# Designing a nanobody against a PAAR domain-containing protein

Target, a PAAR domain-containing protein from Burkholderiaceae (possibly one domain of it): MKRYDIRNGDTTTAGGRVQASGRDDPIDGVPVAYENDPVWCEKCRTTGYIACVGPRVSSTGSDGRQQALSDDLCRCRCTPAPRLIASQTRSYCELTTGAGSA

Starting nanobody (VHH): QWQLVESGGGLVQAGGSLRLSCTASGFTISIYDMGWYRQTAGNEREWVAFIFDNGFLSYADSVKGRFTISRDNAKNTVYLQMNSLKPEDTAVYYCAALPPADEDYDGSEETYWGQGTPVTVSS

A model of the two together, with the target as the first chain:
């Protein structure tokens, strides 16, 4: 299964916007997002942050922060937390289902 | 039983500073998202600043660069340092504790509020 890279300006399930400003490995000239990057949440009118959740192939920026992927969370005032939506499908983390063979 | 108690409000001239404190009892702030809100007469409460359980800080645009939220877990206290105060900062300031967002909540959990501490900034 695939989880796609999140970039500056990507949306959330609650109408939010990712606000990434890093320079590591941009996609089509747009900054890639990382954990703790700010995310504006339109529904609750606050700025939250990216919380990385779920299985992934580890990829970190030059400052050691985990790269954000589709379905990572926007931690804000909303319950449940909104999920990030990728705007591109070319750059992704590919996962094996049933990971961890005996 | 839990309680949030704000202090540090008062009258200050424009350009001045105040530090608000919010001390929690009955629960541990380090596992909650903590915030400051303010309310002027005839208006809804507005978000001012937020500190998440992981330490992430967030500010409303109107206060960025002037206000700083911080937390002292040993004292179970959240602070709001307010610098370069303006008359439009005049409001009642409320401390709030929010349950952490997680998959078990159905949206029925409520924000817990303090009683408020008034701040007046004179021109």
């Amino acid at each position: 299964m695939k989880r796609y890279d999140i970039r500056n300006g990507d949306t959330t399930t609650a109408g939010g916007r990712v606000q990434a400003s890093g320079r590591d490995d941009p996609i089509d000239g747009v900054p890639v997002a990382y954990e703790n990057d700010p995310v504006w949440c339109e529904k609750c009118r606050t700025t939250g942050y990216i919380a990385c959740v779920g299985p992934r192939v580890s990829s970190t920026g030059s400052d050691g922060r985990q790269q954000a992927l589709s379905d990572d969370l926007c931690r804000c005032r909303c319950t449940p937390a909104p999920r990030l939506i990728a705007s591109q499908t070319r750059s992704y983390c590919e996962l094996t289902t049933g990971a961890g063979s005996a | 039983q839990w309680q949030l108690v704000e202090s540090g409000g008062g009258l200050v001239q424009a350009g001045g500073s105040l530090r608000l404190s919010c001390t929690a009892s009955g629960f541990t702030i380090s596992i909650y998202d903590m915030g400051w809100y303010r309310q002027t007469a005839g208006n809804e409460r507005e978000w001012v600043a937020f500190i998440f359980d992981n330490g992430f800080l967030s500010y409303a645009d109107s206060v960025k660069g002037r206000f700083t939220i911080s937390r002292d877990n040993a004292k179970n206290t959240v602070y709001l340092q307010m610098n370069s105060l303006k008359p439009e900062d005049t409001a009642v300031y409320y401390c709030a504790a929010l349950p952490p967002a997680d998959e078990d909540y159905d949206g029925s959990e409520e924000t817990y509020w303090g009683q408020g501490t008034p701040v007046t900034v004179s021109s």

The target site spans strand residues N36, P38, R45 to Y49, L73 and R75, and loop residues C44, V53, G54, C76 to A81 and R83. Numbering runs sequentially along each chain rather than by an antibody scheme. Every structure and binding outcome here is computed, not measured.

Each variant is made from the best design so far, called the template, and compared with it. Mutations are always in the binder. The first template is the starting nanobody, which has no reliable predicted position on the target.

## 1. F56Y

Q: What does F56Y do to affinity for the target?

A: It leaves predicted affinity about the same. The mutation adds a hydroxyl to an aromatic ring in CDR2. Neither version docks convincingly, so the hydroxyl has no identifiable partner, and the template keeps F56.

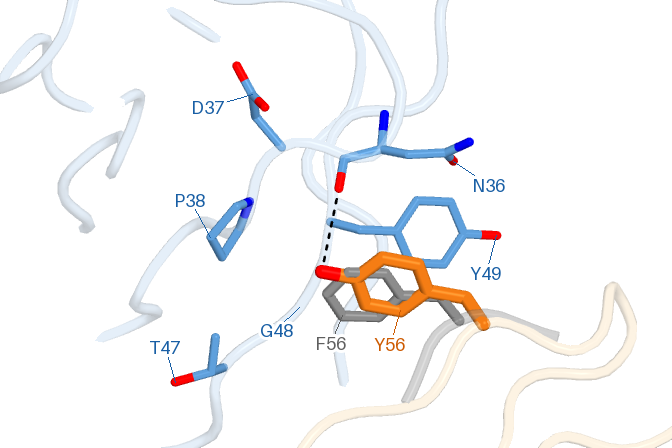
F56Y near target P38, T47 and Y49, with the old side chain gray, the new one orange and target residues blue. Here and below, any dashes link polar atoms that lie close in one sampled model; the description keeps to bonds found in a majority of the models.

## 2. D33Y, D53G, S58T

Q: Would D33Y, D53G and S58T disrupt binding?

A: Yes, predicted binding suffers. CDR1 trades an acid for a large ring, while CDR2 loses an acid and gains a methyl group. With the binder's placement uncertain before and after, contacts cannot explain the decline.

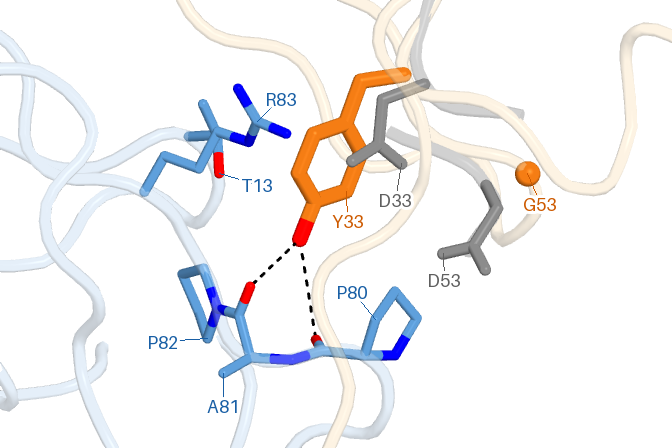
D33Y and D53G with target T13, P80 and R83, the old binder overlaid on the new pose.

## 3. S58D, P100I, A101D

Q: Would the S58D, P100I, A101D variant bind more weakly than the template, or more strongly?

A: Probably neither; the predictions are roughly equal. This variant does show defined contacts. In CDR2, D58 rests against target T46 and hydrogen-bonds to the backbone of target T47. In CDR3, I100 meets target R75, while D101 lies against target P80 and A81 and hydrogen-bonds to the latter's backbone. These bring no clear overall gain, and the template stays.

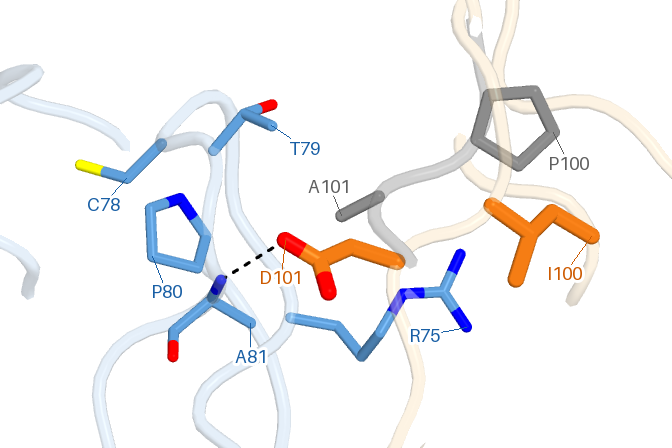
A101D and P100I with target R75, P80 and A81.

## 4. D33G, F52Y, D53S

Q: Do D33G, F52Y and D53S leave binding intact?

A: No, they impair modelled binding. Acids disappear from CDR1 and CDR2, and the ring at 52 gains a hydroxyl. There is no dependable arrangement of the complex to show which mutation matters.

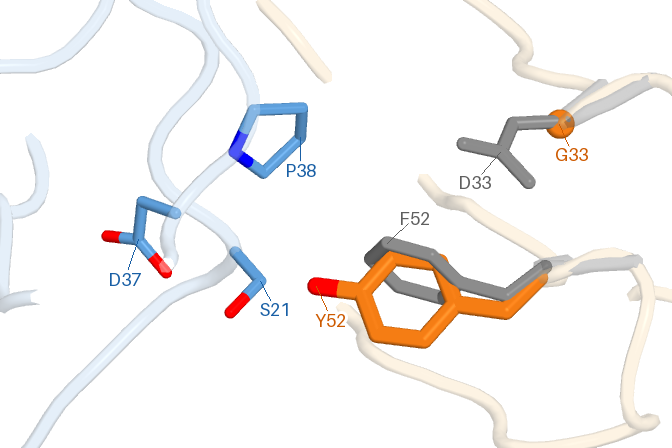
F52Y and D33G with target S21, D37 and P38, the old binder overlaid on the new pose.

## 5. D33F, F52Y, N54H

Q: What do D33F, F52Y and N54H do to affinity?

A: They reduce predicted affinity. New rings enter CDR1 at 33 and CDR2 at 54, and docking remains unresolved. Variant 4 also contains F52Y, but both variants alter position 33 too, so the tyrosine cannot be singled out.

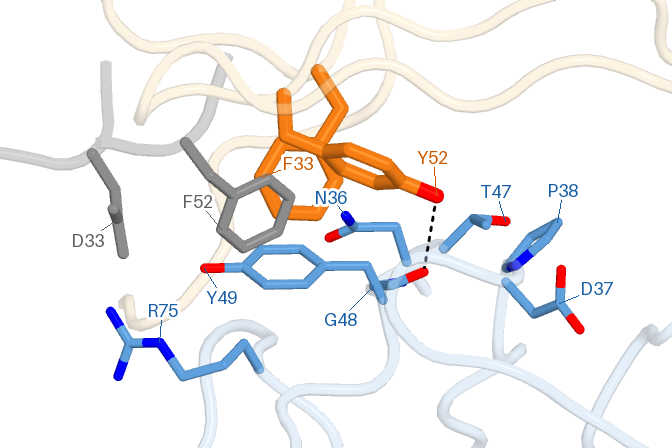
F52Y and D33F with target G48, Y49 and R75.

## 6. F52V, G107Q, T111H

Q: Would F52V, G107Q and T111H disrupt binding?

A: Yes, computed binding is poorer. A small branched side chain replaces a CDR2 ring, and CDR3 gains larger polar groups. Neither design settles clearly on the target, leaving the cause open.

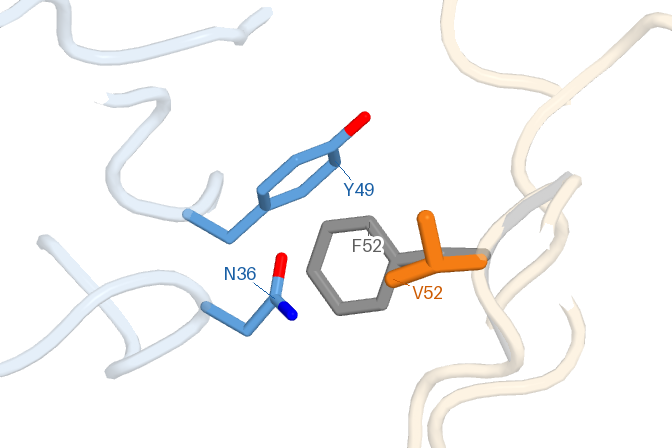
F52V with target N36 and Y49, the old binder overlaid on the new pose.

## 7. D33N, F52L, L98I

Q: Would the D33N, F52L, L98I variant be a weaker binder than the template, or a stronger one?

A: Weaker, the prediction suggests. The chemistry is fairly conservative: acid to amide in CDR1, aromatic to aliphatic in CDR2, and a shifted branch point in CDR3. No trustworthy contacts account for the result.

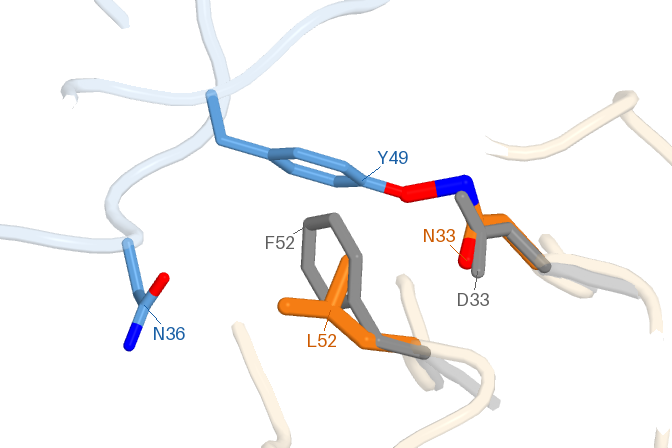
F52L and D33N with target N36 and Y49, the old binder overlaid on the new pose.

## 8. D33G, G107R, T111V

Q: Do D33G, G107R and T111V leave binding intact?

A: No, they are predicted to impair it. Removing the CDR1 acid and adding a CDR3 arginine makes the binder more positive, while T111V removes a hydroxyl. The interface is too uncertain to interpret, and the starting design remains the template.

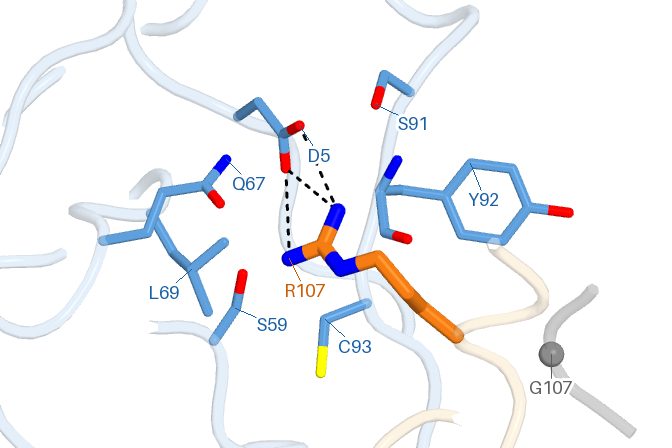
G107R with target D5, Q67 and Y92, the old binder overlaid on the new pose.

## 9. S58N

Q: What does S58N do to affinity?

A: It raises predicted affinity. The binder now takes a defined position, with N58 in CDR2 lying against target T46 and T47 and hydrogen-bonding to the T47 backbone.

Asparagine reaches farther than serine, which plausibly lets it engage this strand. The similarly sized aspartate also bonds to that backbone in variant 3 without an overall gain, perhaps because of its charge or the accompanying mutations. S58N enters the template.

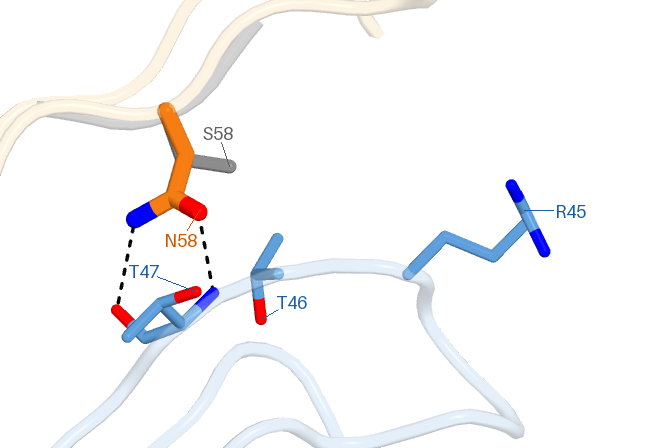
S58N with target R45, T46 and T47, the old binder overlaid on the new pose.

## 10. N54W, N58L, P100Y

Q: Would N54W, N58L and P100Y disrupt binding?

A: Yes, predicted binding is badly disrupted. In the template, N54 sits against target Y49, N58 holds the target T47 backbone, and P100 grazes target R75. The variant loses this defined placement. Leucine's side chain cannot hydrogen-bond, and the new rings may crowd the interface, but these effects cannot be separated.

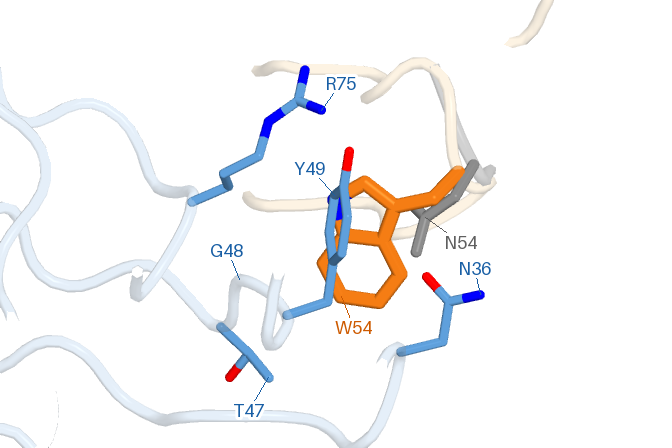
N54W with target N36, Y49 and R75, the variant overlaid on the earlier pose.

## 11. Y32F, D106G, S108Q

Q: Would the Y32F, D106G, S108Q variant bind more weakly than the template, or more strongly?

A: Much more strongly, by prediction. None of the replaced residues has a steady target contact, and neither does the new F32 in CDR1. In CDR3, the G106 backbone now hydrogen-bonds to target R83, and Q108 brushes target P80.

Contacts shift elsewhere too. Binder D33 leans on target Y49 and takes over hydrogen bonding to it from binder D53, and binder L98 meets target R75. Binder E103 and Y105 let go of target V53 and T79, respectively. Glycine's flexibility may help CDR3 settle, though no mutation is tested alone. All three join the template.

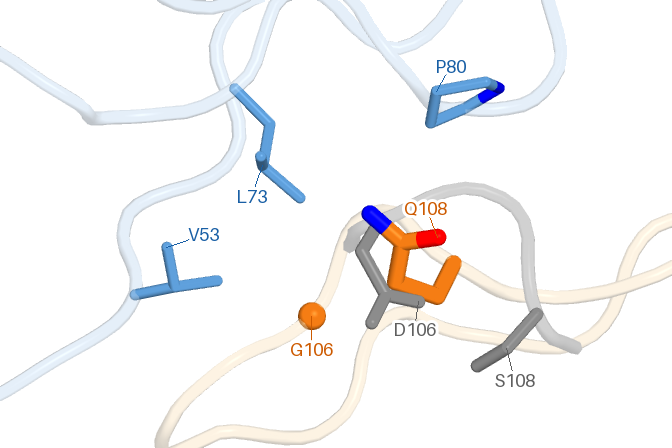
D106G and S108Q with target V53, L73 and P80, the old binder overlaid on the new pose.

## 12. N58D, L98Y, G106D

Q: Do N58D, L98Y and G106D leave binding intact?

A: No, they severely impair modelled binding, and docking becomes unreliable. Each replaces a residue in contact: N58 with target T46 and T47, L98 with target R75, and G106 with target R83. Aspartate at 58 can reach the strand, as variant 3 shows, so added bulk at 98 or lost flexibility at 106 may matter more. The template is unchanged.

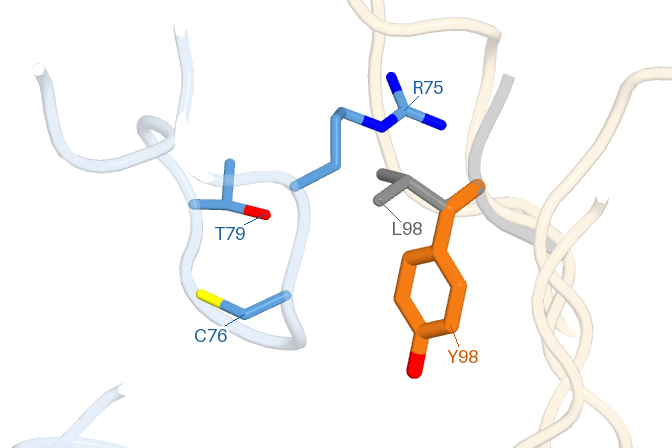
L98Y with target R75, C76 and T79, the variant overlaid on the earlier pose.

## 13. D33E, P99V, D104G

Q: What do D33E, P99V and D104G do to affinity?

A: They sharply reduce predicted affinity. In the template, D33 hydrogen-bonds to target Y49 and forms a salt bridge with target R75. The binder's P99 backbone also bonds to that arginine, and D104 skims target G54. The variant has no well-defined fit. Glutamate keeps the charge but may overreach, while removing proline and adding glycine could loosen CDR3.

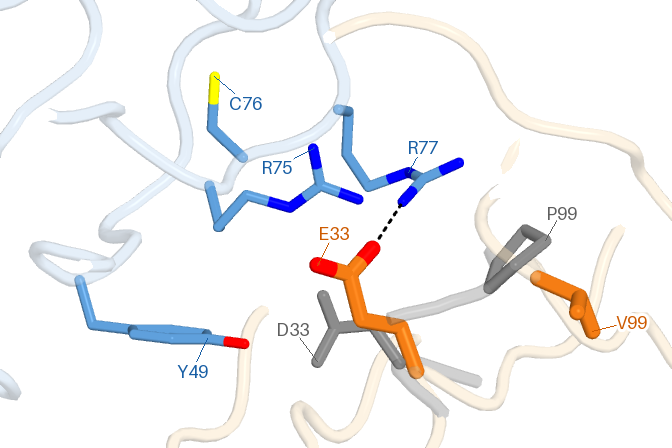
D33E and P99V with target Y49, R75, C76 and R77.

## 14. D33M, D102G, G107E

Q: Would D33M, D102G and G107E disrupt binding?

A: No, they enhance predicted binding. Position 33 gives up its hydrogen bond and salt bridge, and methionine instead nestles against target R75 and C76. Its flexible, nonpolar chain may suit the cysteine and the arginine's hydrocarbon stem. In CDR3, position 102 shifts its faint contact from target V53 to L73 and R75. The backbone hydrogen bond from G107 to target A81 disappears, and E107 finds no steady partner.

Elsewhere, binder F52 gains target R77, and binder D53 regains its hydrogen bond to target Y49. Binder L98 and P99 release target R75, and binder E103 loses a backbone bond to target G54. Better seating of CDR2 may outweigh these losses. The three mutations share the credit and enter the template.

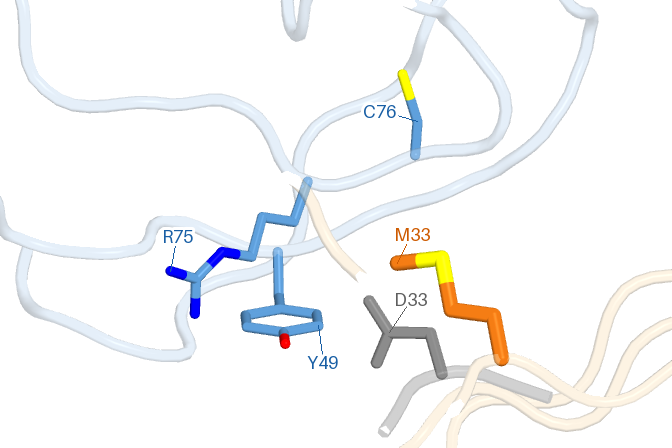
D33M with target Y49, R75 and C76.

## 15. M33Y, N54W, G102N

Q: Would the M33Y, N54W, G102N variant be a weaker binder than the template, or a stronger one?

A: It is predicted to be far weaker, and its position becomes uncertain. Bulky rings replace M33, beside target R75 and C76, and N54, beside target Y49. G102, in light contact with target L73 and R75, gains a side chain. Crowding is plausible, and variant 10 also carries N54W, but that mutation is never isolated.

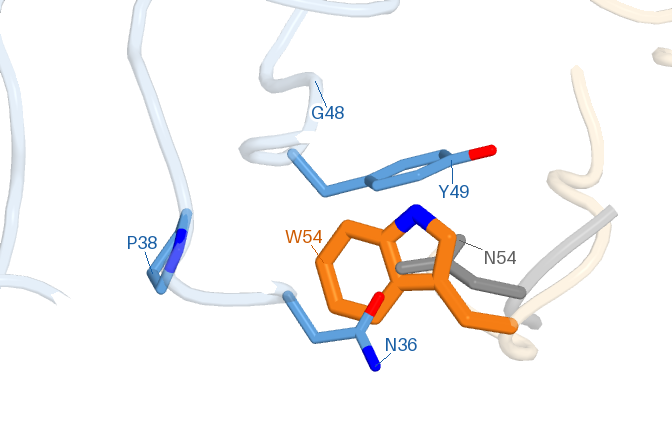
N54W with target N36, P38 and Y49, the variant overlaid on the earlier pose.

## 16. F52W

Q: Does F52W leave binding intact?

A: No, it greatly impairs predicted binding. F52 in CDR2 fits among target G48, Y49, C76 and R77, whereas the tryptophan variant cannot be placed reliably. The larger ring probably does not fit there. Tyrosine, valine and leucine also appear in poorer variants, consistent with a need for phenylalanine's shape, although they come with other mutations on the starting design.

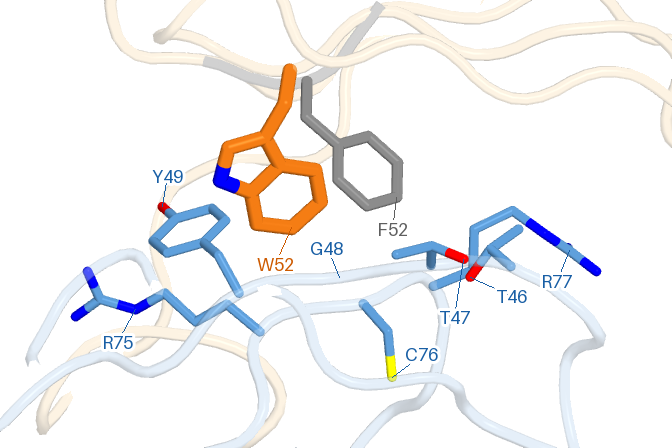
F52W with target G48, Y49, C76 and R77, the variant overlaid on the earlier pose.

## The resulting design

The best design is variant 14: QWQLVESGGGLVQAGGSLRLSCTASGFTISIFMMGWYRQTAGNEREWVAFIFDNGFLNYADSVKGRFTISRDNAKNTVYLQMNSLKPEDTAVYYCAALPPAGEDYGEQEETYWGQGTPVTVSS

It carries Y32F, D33M, S58N, D102G, D106G, G107E and S108Q. Its predicted binding is far better than the starting design's, and its interface is modelled with confidence.

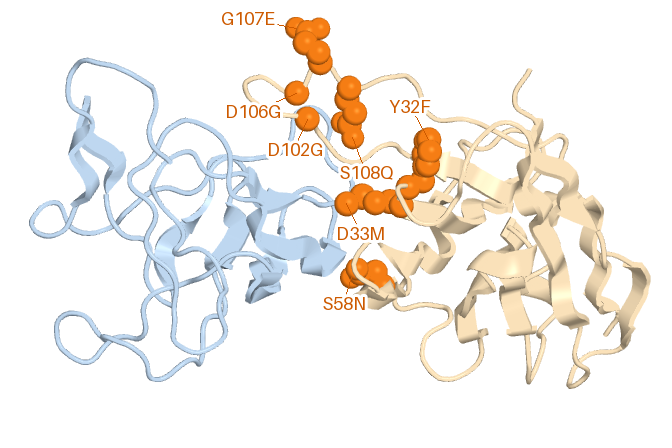
The final complex, with the target pale blue, the binder pale orange and side chains that differ from the start as orange spheres.

## What this target wants from a binder

The predictions favor an interface built around CDR2, covering target T46 to Y49 and reaching C76 and R77. The clearest preferences, each tested alone, are phenylalanine over tryptophan at 52 and asparagine over serine at 58, where the amide reaches the target T47 backbone. Compact polar D53 and N54 meet target Y49, while aromatic F56 covers target P38 and T47 to Y49.

Around target R75 to R77, the favored design is largely nonpolar, with flexible methionine at 33. Binder F50, F52, L98 and framework W47 surround target R77, and framework Y37 hydrogen-bonds to it. In CDR3, the A101 backbone bonds to target R75, E103 rests against target V53, and polar Q108 bonds to target T79. Glycines at 102 and 106 are favored, though, like M33 and Q108, only as parts of combinations.

The predictions argue against tryptophan at 52. More tentatively, because the evidence comes from combined mutations, they disfavor aromatic rings at 33, 54 and 98, leucine at 58, and restoring aspartate at 106.